Client: The target is an HD domain-containing protein from Sphingomonadales, and the binder is an antibody Fv with a heavy chain (HC) and a light chain (LC). Here are the starting sequences, numbered sequentially along each chain.
Target: MTLTDPPGAALLDEAILLAIDAHRGQADKAGAPYILHPLRLMLAQPDMERRIAAVLHDVVEDGGVEIAALRERFGDAIADAVSALSRREDEDYDAFISRCAADPIARDVKRADLADNLDLSRLPEPTERDHRRADKYRRALSLLDTARG
Starting design: VH: EVQLQESGPSLVKPSQTLSLTCSVTGDSVTSRLRSWIRKFPGNKLEYMGYIDANGNTYYHPSLKSRISITRDTSKNQYYLQLNSVTTEDTATYYCASNNILVWGAGTTVTVSS VL: DIVLTQSPATLSVTPGDSVSLSCRASQSIEMSLHWYQQKSHESPRLLIKYTAFRLSGIPSRFSGSGSGTDFTLSINSVETEDFGMYFCQQSASQPWTFGGGTKLEIK

Predicted starting complex, target first:
């Protein structure tokens, strides 16, 4: 096991550029550029490792990037976190949230992700479906905050 | 899984308008950047332009006077219109999505008298 | 416009050989270089984005490197399914442009 230095500013720059590429031209439900979501998550994190994982959290799902490529560039801690944050095909949502909770970086990023998704103020007129989705996210937050055994 | 399929004429006469349709399945046409790319005889690829999630378009400068990319959300389709074609527009046309990650099968269009 | 020059134009190899394909940009594009494969009668397939980030489902024998103006796609131990055209593409500056391609063919 080799200790590695924390990622520096240059690796954060690369992570942001990769996220921009993955989300180029994508919009959120309110019509805002989707890239603003991972950027808000990044800014909510307390250290560089969590910032990089946060900004990259959807690049596997949305950008098709292989986890092994992320591991080679950003190291095991970030790659494991992004892997945990990437929902698998046919994975139960509660199982996915539990998998995020098991990784300390993914847990913190997923908490920020759920909190950002719960901000209905960015929707001009929230629908009944939006409120049901918010309920799902509140339950997921509770699952994340459950103490590990 | 997201799939893209081009449809339209295989033969167009010079000076006419080339109109192609890309049908999107497995995703909303408005969720991602949607592109048109063409491949000329001799393997030269050209990025023609895109329409993004908000409906904003970008067109290659050499095509800007005669290209239009539009969409229809109710049909989950987006379109290429290229006016005043010449034999130089003979190519295989591809629709592509997610910043050129997903490609359609391509459709060959010949511009000939 | 940023011109991408690919070399060689044609590369004849035997399955099992390891090869490197070159793409040179007319000005720095930092890391904004992407690699595509196109086999006969198929659509292009994105192999590697942003110089080095291999896409899911792409065999590990494919790798990318470089920065600035000089980029390389490497294929370790070419397999028969790898023959076809390879294109680089830049997204640093509009219009986005493609290289002229390298044909990888059986010797």
């Amino acid at each position: 096991m080799t200790l590695t230095d924390p990622p520096g500013a240059a690796l954060l720059d690369e992570a942001i550029l990769l996220a921009i590429d993955a989300h180029r031209g994508q919009a959120d439900k309110a019509g805002a550029p989707y890239i603003l979501h991972p950027l808000r998550l990044m800014l909510a994190q307390p250290d560089m490792e969590r910032r990089i994982a946060a900004v990259l959290h959807d690049v596997v799902e949305d950008g098709g990037v292989e986890i092994a490529a992320l591991r080679e560039r950003f190291g095991d801690a970030i790659a494991d976190a992004v892997s945990a944050l990437s929902r698998r095909e046919d994975e139960d949502y509660d199982a996915f949230i539990s998998r995020c909770a098991a990784d300390p970086i993914a847990r913190d990023v997923k908490r920020a992700d759920l909190a950002d998704n719960l901000d209905l103020s960015r929707l001009p007129e929230p629908t009944e479906r939006d409120h049901r989705r918010a309920d799902k996210y509140r339950r997921a937050l509770s699952l994340l905050d459950t103490a590990r055994g | 899984e997201v799939q893209l399929q081009e449809s339209g004429p295989s033969l167009v006469k010079p000076s006419q308008t080339l109109s192609l349709t890309c049908s999107v399945t497995g995703d909303s046409v408005t969720s991602r950047l949607r592109s048109w790319i063409r491949k000329f005889p001799g393997n030269k690829l050209e990025y023609m332009g895109y329409i993004d999630a908000n409906g904003n378009t970008y067109y290659h400068p050499s095509l800007k006077s005669r290209i239009s990319i539009t969409r229809d959300t109710s049909k989950n389709q987006y379109y290429l219109q290229l006016n005043s074609v010449t034999t130089e527009d003979t190519a295989t046309y591809y629709c592509a999505s997610n910043n050129i990650l997903v490609w359609g099968a391509g459709t060959t269009v010949t511009v000939s008298s | 416009d940023i011109v991408l020059t690919q070399s060689p134009a044609t590369l004849s190899v035997t399955p099992g050989d390891s090869v490197s394909l070159s793409c040179r940009a007319s000005q720095s594009i930092e890391m904004s270089l992407h690699w595509y494969q196109q086999k006969s009668h198929e659509s292009p397939r994105l192999l590697i984005k942003y110089t080095a980030f291999r896409l899911s489902g792409i065999p590990s024998r494919f790798s990318g490197s470089g920065s600035g103006t000089d980029f390389t796609l490497s294929i370790n131990s070419v397999e028969t399914e790898d023959f076809g055209m390879y294109f680089c593409q830049q997204s640093a500056s509009q219009p986005w442009t493609f290289g002229g391609g390298t044909k990888l063919e059986i010797k």
How does this design sit?

Consultant: The poses, contacts and verdicts here are all computed; no laboratory measurement stands behind any statement about binding. In the model, HC covers the target's loop from Arg24 to Gly31. Leu33 lies on Arg24 and Gly25, Ala53 pairs backbone to backbone with Gly25, the Asn54 side chain bonds to the backbone of Gly31, and Arg32 forms a salt bridge with Asp62. LC covers the neighbouring helices. Its Phe53 sits among Leu18, Val65, Ala69, Leu70, Arg73 and Phe74, while Lys49 pairs with Asp21 and Arg54 with Glu66. This design is the first template, and each step is compared with the best design so far.

Client: Step one makes two HC mutations: asparagine 54 to isoleucine in CDR-H2 and leucine 101 to serine in CDR-H3. What happens?

Consultant: The double mutant is far less likely to bind, by the model, so the template stays. Asn54 holds the backbone of Gly31, and Leu101 only grazes Asp62, Gly63 and Gly64. The variant has no reliable pose, so its new contacts can't be read. Isoleucine can't replace asparagine's side-chain hydrogen bond, which may matter here, but the two effects can't be separated.

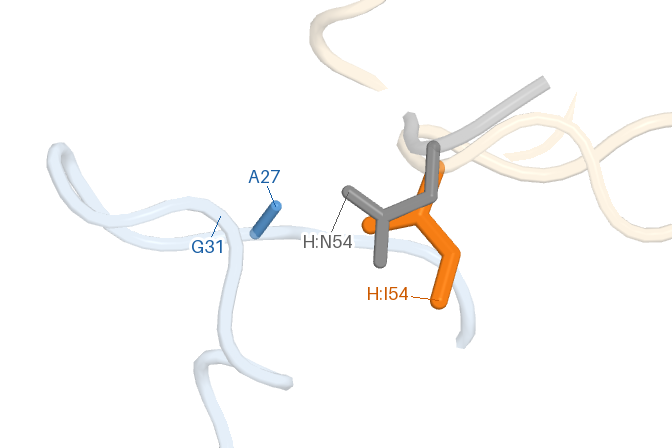
HC asparagine 54 to isoleucine near target Ala27 and Gly31, with the old side chain gray, the new one orange and the target's residues blue. Only one of the repeated predictions is pictured each time, with dashes for its possible hydrogen bonds; the discussion ignores those that don't recur across predictions.

Client: Next, HC leucine 33 to tyrosine, in CDR-H1, where leucine lies on target Arg24 and Gly25.

Consultant: It scores far below the template, which is kept. The model finds no trustworthy placement for Tyr33, so there are no new contacts to compare. A likely reason is size: tyrosine is bulkier than leucine and brings a hydroxyl group to a spot that leucine already fills.

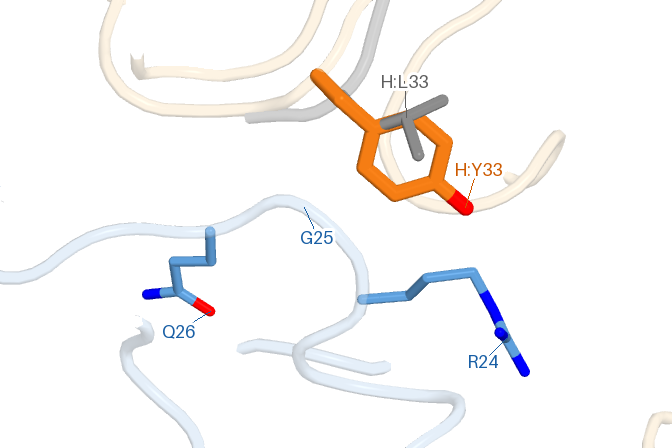
HC leucine 33 to tyrosine, laid onto the earlier design's pose, beside target Arg24, Gly25 and Gln26.

Client: Step three turns to CDR-L2: LC alanine 52 to phenylalanine. Alanine has only a faint contact with target Ala69.

Consultant: This one is expected to be a stronger binder, and it becomes the template. Phe52 rests on Arg73, and LC Met31 now reaches Glu14 and Leu17. In exchange, HC Asn99 loses its bond to the Asp21 backbone and LC Phe53 its contact with Val65. The gain probably comes from an aromatic ring covering the arginine side chain, which alanine is too small to do.

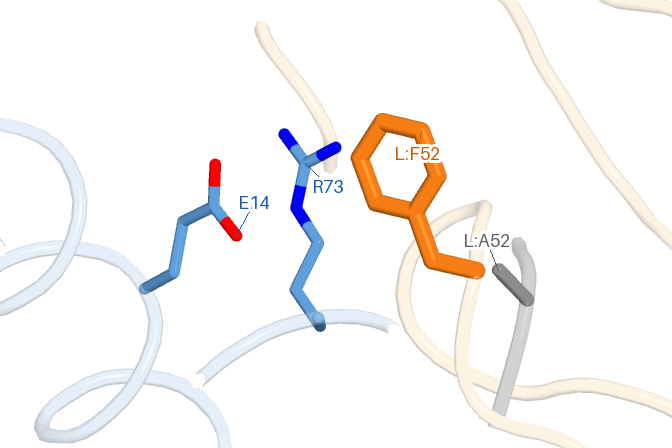
LC alanine 52 to phenylalanine near target Glu14 and Arg73.

Client: What if LC phenylalanine 52 goes back to alanine while LC leucine 55 becomes methionine?

Consultant: The pair is expected to be a weaker binder, and the template holds. Ala52 makes no steady contact, whereas Met55 still lies on Gly64, as leucine does. LC Lys49 and Ser56 also lose side-chain bonds to the backbones of Gly63 and Gly64. Losing the ring at 52 fits the previous step, but methionine's share is unknown.

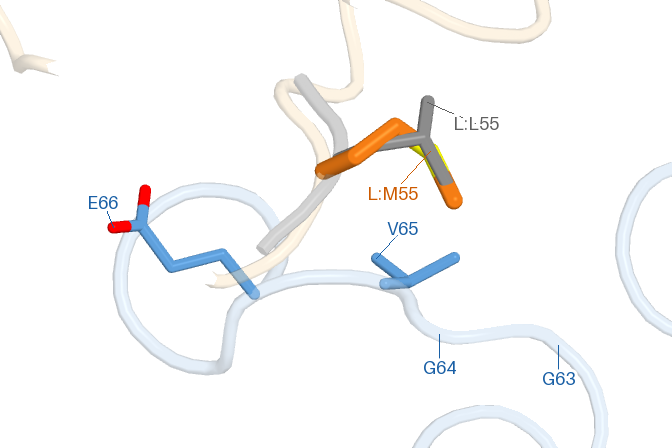
LC leucine 55 to methionine around target Gly63, Gly64, Val65 and Glu66.

Client: And LC phenylalanine 52 to tyrosine, which keeps a ring but adds a hydroxyl?

Consultant: By the model it is about as likely to bind as the template, which stays unchanged. Tyr52 lies on Arg73 just as Phe52 does, and the only listed loss is HC Ala53's contact with Ala27. The shared aromatic ring seems to be what counts, with the hydroxyl adding little.

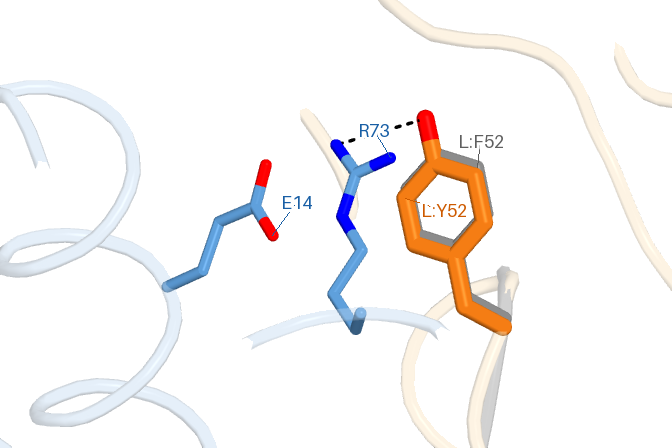
LC phenylalanine 52 to tyrosine near target Glu14 and Arg73.

Client: Step six is LC methionine 31 to isoleucine, in CDR-L1. Methionine touches target Glu14 and Leu17.

Consultant: The isoleucine version scores above the template and replaces it. Ile31 touches the same two residues, so the contact list doesn't explain the gain. One possibility is that isoleucine, being less flexible than methionine, gives up less freedom on binding.

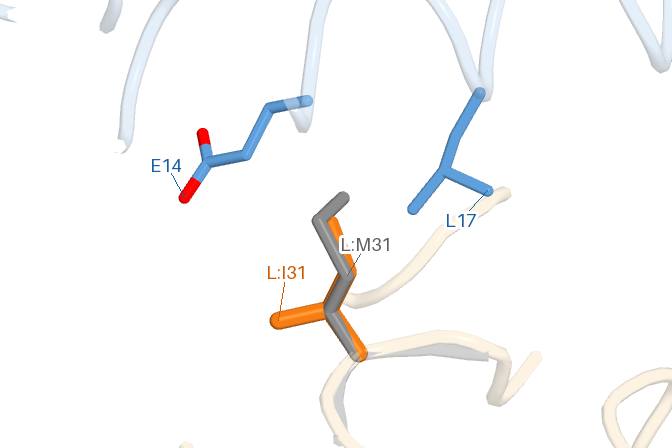
LC methionine 31 to isoleucine beside target Glu14 and Leu17.

Client: Now two CDR-L2 mutations together: LC tyrosine 50 to proline and LC arginine 54 to isoleucine.

Consultant: Together they make binding far less likely, by the model, and the template stays. Tyr50 covers Leu17, Leu18 and Asp21; Pro50 keeps only Leu18. Arg54 has salt bridges to Glu66 and Glu72, and Ile54 retains just the backbone pairing with Glu66. Losing a positive charge opposite two acids is a plausible cause, though proline's part can't be separated.

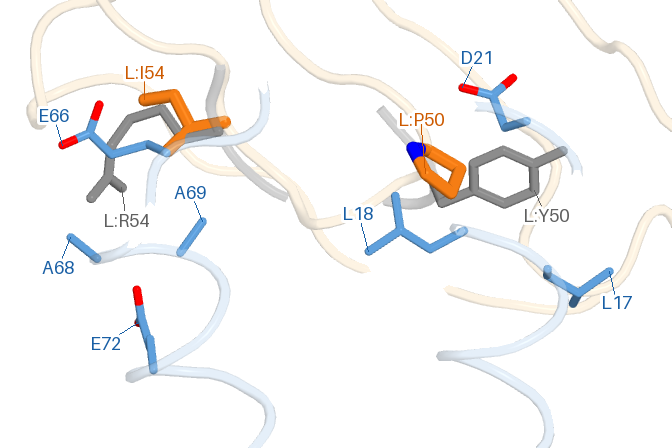
LC tyrosine 50 to proline and arginine 54 to isoleucine, with target Leu17, Leu18, Asp21, Glu66, Ala68, Ala69 and Glu72.

Client: Step eight is LC phenylalanine 53 to leucine, still in CDR-L2.

Consultant: Leucine is expected to make a weaker binder, so phenylalanine remains in the template. Phe53 touches Leu18, Val65, Leu70, Arg73 and Phe74, while Leu53 reaches only Leu18 and Ala69. LC Lys49 and Tyr50 also lose contact with Leu18. Leucine is greasy enough, but it is smaller and has no ring, which probably leaves the site less well filled.

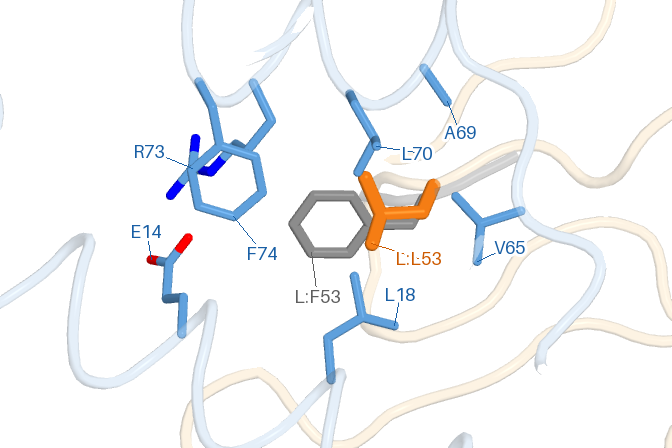
LC phenylalanine 53 to leucine among target Glu14, Leu18, Val65, Ala69, Leu70, Arg73 and Phe74.

Client: At the same position, what does LC phenylalanine 53 to glutamate do?

Consultant: It scores far below the template, which is unchanged. No dependable pose emerges, so Glu53 has no contacts to read. Putting a negative charge among mostly greasy residues is the likely problem, even with Arg73 nearby.

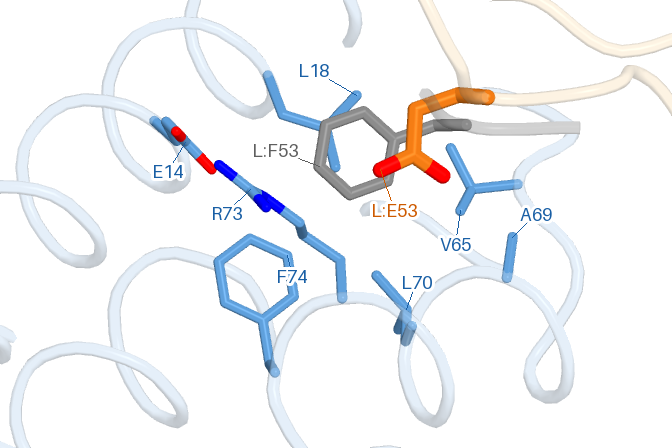
LC phenylalanine 53 to glutamate among target Glu14, Leu18, Val65, Ala69, Leu70, Arg73 and Phe74.

Client: Then LC phenylalanine 53 to glutamine, paired with HC asparagine 98 to aspartate in CDR-H3?

Consultant: The pair is far less likely to bind, by the model, and the template stands. Asn98 has only a marginal contact with Asp62, and neither new side chain gets a credible placement. Polar glutamine probably suits the greasy site poorly, while Asp98 would bring a negative charge near Asp62. The step doesn't show which matters more.

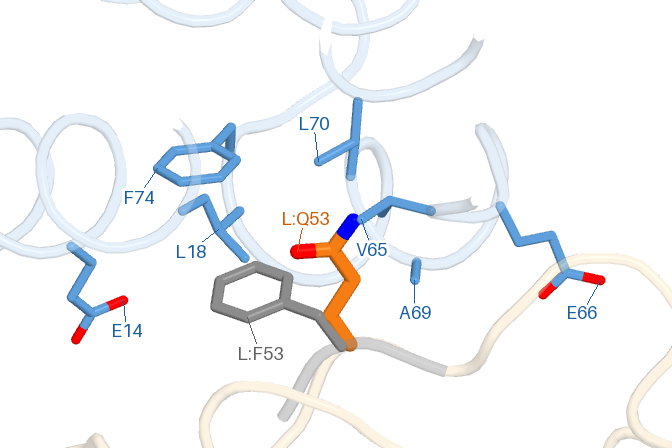
LC phenylalanine 53 to glutamine, laid onto the earlier design's pose, near target Glu14, Leu18, Val65, Glu66, Ala69, Leu70 and Phe74.

Client: Step eleven joins HC leucine 101 to glutamine with LC serine 91 to lysine, in CDR-L3.

Consultant: This pair is expected to bind more strongly and becomes the template. Serine 91 has no steady contact, but Lys91 forms a salt bridge with Asp21. Gln101, like the leucine before it, only brushes Gly63. The new charge pairing is the more visible change, but nothing here isolates it from the glutamine.

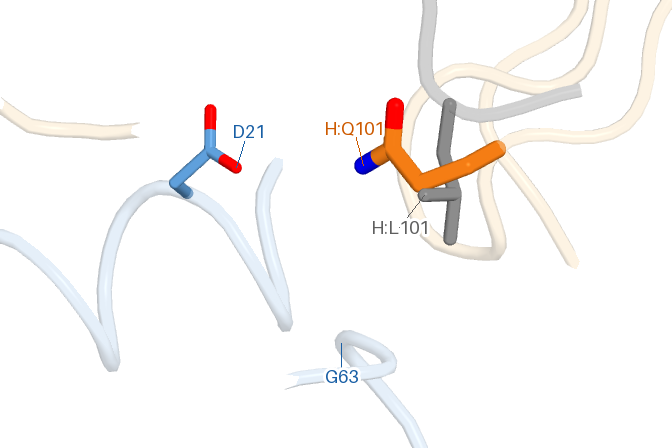
HC leucine 101 to glutamine near target Asp21 and Gly63.

Client: Suppose LC phenylalanine 52 becomes alanine and LC lysine 91 returns to serine.

Consultant: That scores far below the template, so both residues stay. Ala52 loses Arg73 and barely meets Ala69, and Ser91 gives up the salt bridge with Asp21, although HC Asn99 gains a bond to that same aspartate. Losing both the ring and the charge fits the drop, but their shares remain unknown.

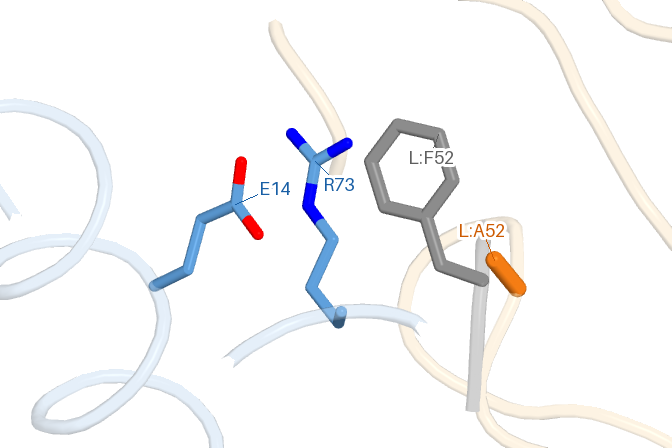
LC phenylalanine 52 to alanine near target Glu14 and Arg73.

Client: Step thirteen changes two residues that lie on target Arg24: HC leucine 33 to glutamine and LC tryptophan 96 to lysine.

Consultant: Expect a far weaker binder, by the model; the template is kept. Gln33 still touches Arg24 but loses Gly25, Lys96 makes no steady contact, and HC Asp52 also leaves Gly25. A lysine facing Arg24 sets like charges against each other, a plausible part of the loss that can't be separated from the glutamine's.

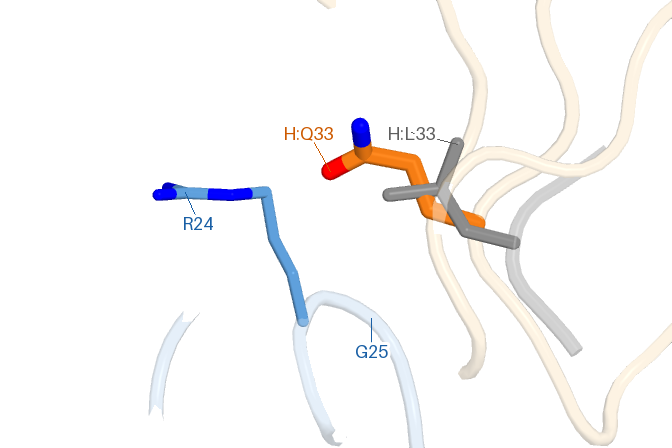
HC leucine 33 to glutamine beside target Arg24 and Gly25.

Client: What about a larger ring, LC phenylalanine 53 to tryptophan, together with HC isoleucine 100 to arginine?

Consultant: The combination is far less likely to bind, by the model, and the template remains. Yet the contacts look richer: Trp53 keeps phenylalanine's partners and adds Ala69, while Arg100 bonds with the backbones of Glu61 and Asp62 and lies on Gly64. The contacts don't explain this result, and neither mutation can be singled out.

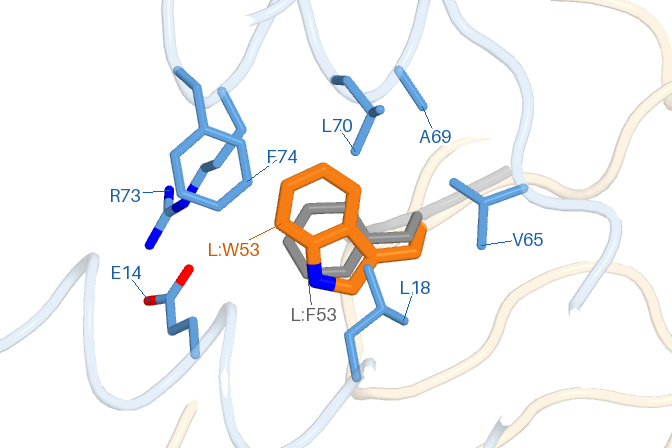
LC phenylalanine 53 to tryptophan among target Glu14, Leu18, Val65, Ala69, Leu70, Arg73 and Phe74.

Client: Step fifteen is LC tyrosine 50 to asparagine, alone this time.

Consultant: Asparagine scores above tyrosine here and enters the template. Asn50 touches only Leu18, giving up Leu17 and Asp21. Elsewhere, HC Arg32 gains a side-chain bond to the backbone of Asp62, and LC Lys49 lies on Val65. Perhaps the smaller side chain lets its neighbours settle better, but the contacts don't prove it.

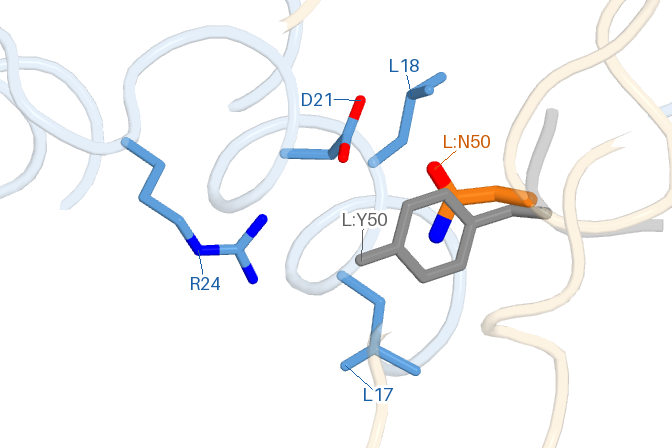
LC tyrosine 50 to asparagine near target Leu17, Leu18, Asp21 and Arg24.

Client: And HC alanine 53 to isoleucine, in CDR-H2?

Consultant: It is expected to be a weaker binder, so alanine stays in the template. Ile53 touches Gly25, Gln26 and Ala27, but the backbone pairing with Gly25 disappears. Arg32 also loses its bond to the Asp62 backbone, and Asp52 its contact with Gly25. The extra bulk probably disturbs a close fit that small alanine allows.

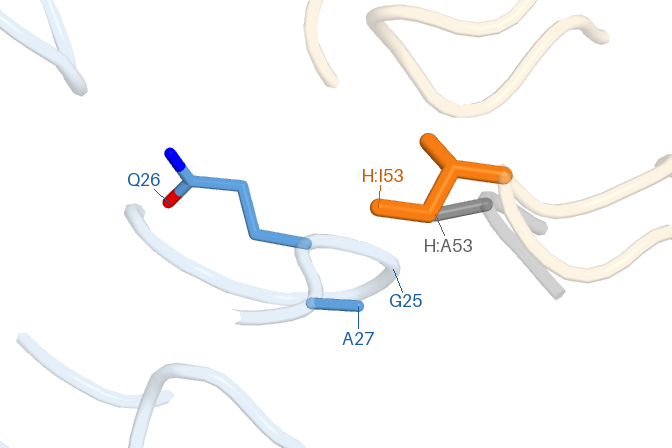
HC alanine 53 to isoleucine near target Gly25, Gln26 and Ala27.

Client: Which design comes out best overall?

Consultant: The template from step fifteen, which the model rates far more likely to bind than the starting design. It carries HC glutamine 101 and LC isoleucine 31, asparagine 50, phenylalanine 52 and lysine 91.
Best design: VH: EVQLQESGPSLVKPSQTLSLTCSVTGDSVTSRLRSWIRKFPGNKLEYMGYIDANGNTYYHPSLKSRISITRDTSKNQYYLQLNSVTTEDTATYYCASNNIQVWGAGTTVTVSS VL: DIVLTQSPATLSVTPGDSVSLSCRASQSIEISLHWYQQKSHESPRLLIKNTFFRLSGIPSRFSGSGSGTDFTLSINSVETEDFGMYFCQQKASQPWTFGGGTKLEIK

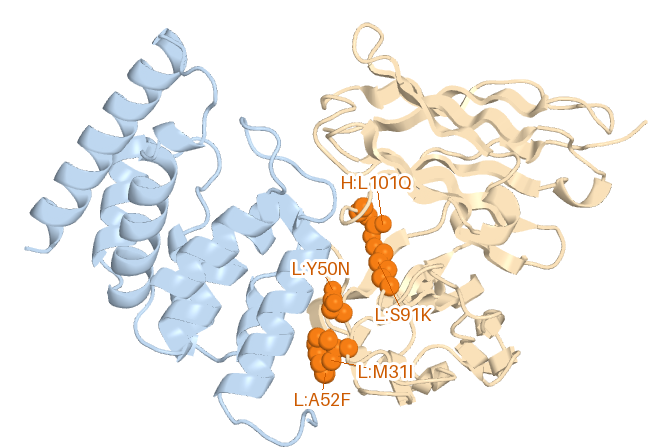
The whole final complex, with the target pale blue, the binder pale orange and the side chains that differ from the start shown as orange spheres.

Client: So what does this target want from a binder?

Consultant: The predictions favor a greasy, aromatic centre with charges matched around it. LC position 53 carries much of the interface and favors phenylalanine: leucine is weaker and glutamate much worse, while glutamine and tryptophan fail only in company. LC 52 wants a flat ring over Arg73, either phenylalanine or tyrosine. LC 31 favors isoleucine over methionine, and LC 50 asparagine over tyrosine.

Around that centre, positive side chains suit the target's acids: LC Lys49 and Lys91 at Asp21, and LC Arg54 at Glu66 and Glu72. The support for 54 and 91 comes only from paired mutations, and Lys91 also sits close to Arg24, a like charge.

On the HC side, position 33 favors leucine over tyrosine, and 53 favors small alanine over isoleucine. Keeping HC Asn54 on Gly31 and LC Trp96 on Arg24 looks prudent, though each was changed only alongside another residue. What to avoid is a negative charge at LC 53, extra bulk at HC 33 or 53, and, more tentatively, a positive charge at LC 96. More contacts alone don't guarantee a better prediction, as the tryptophan and arginine pair shows.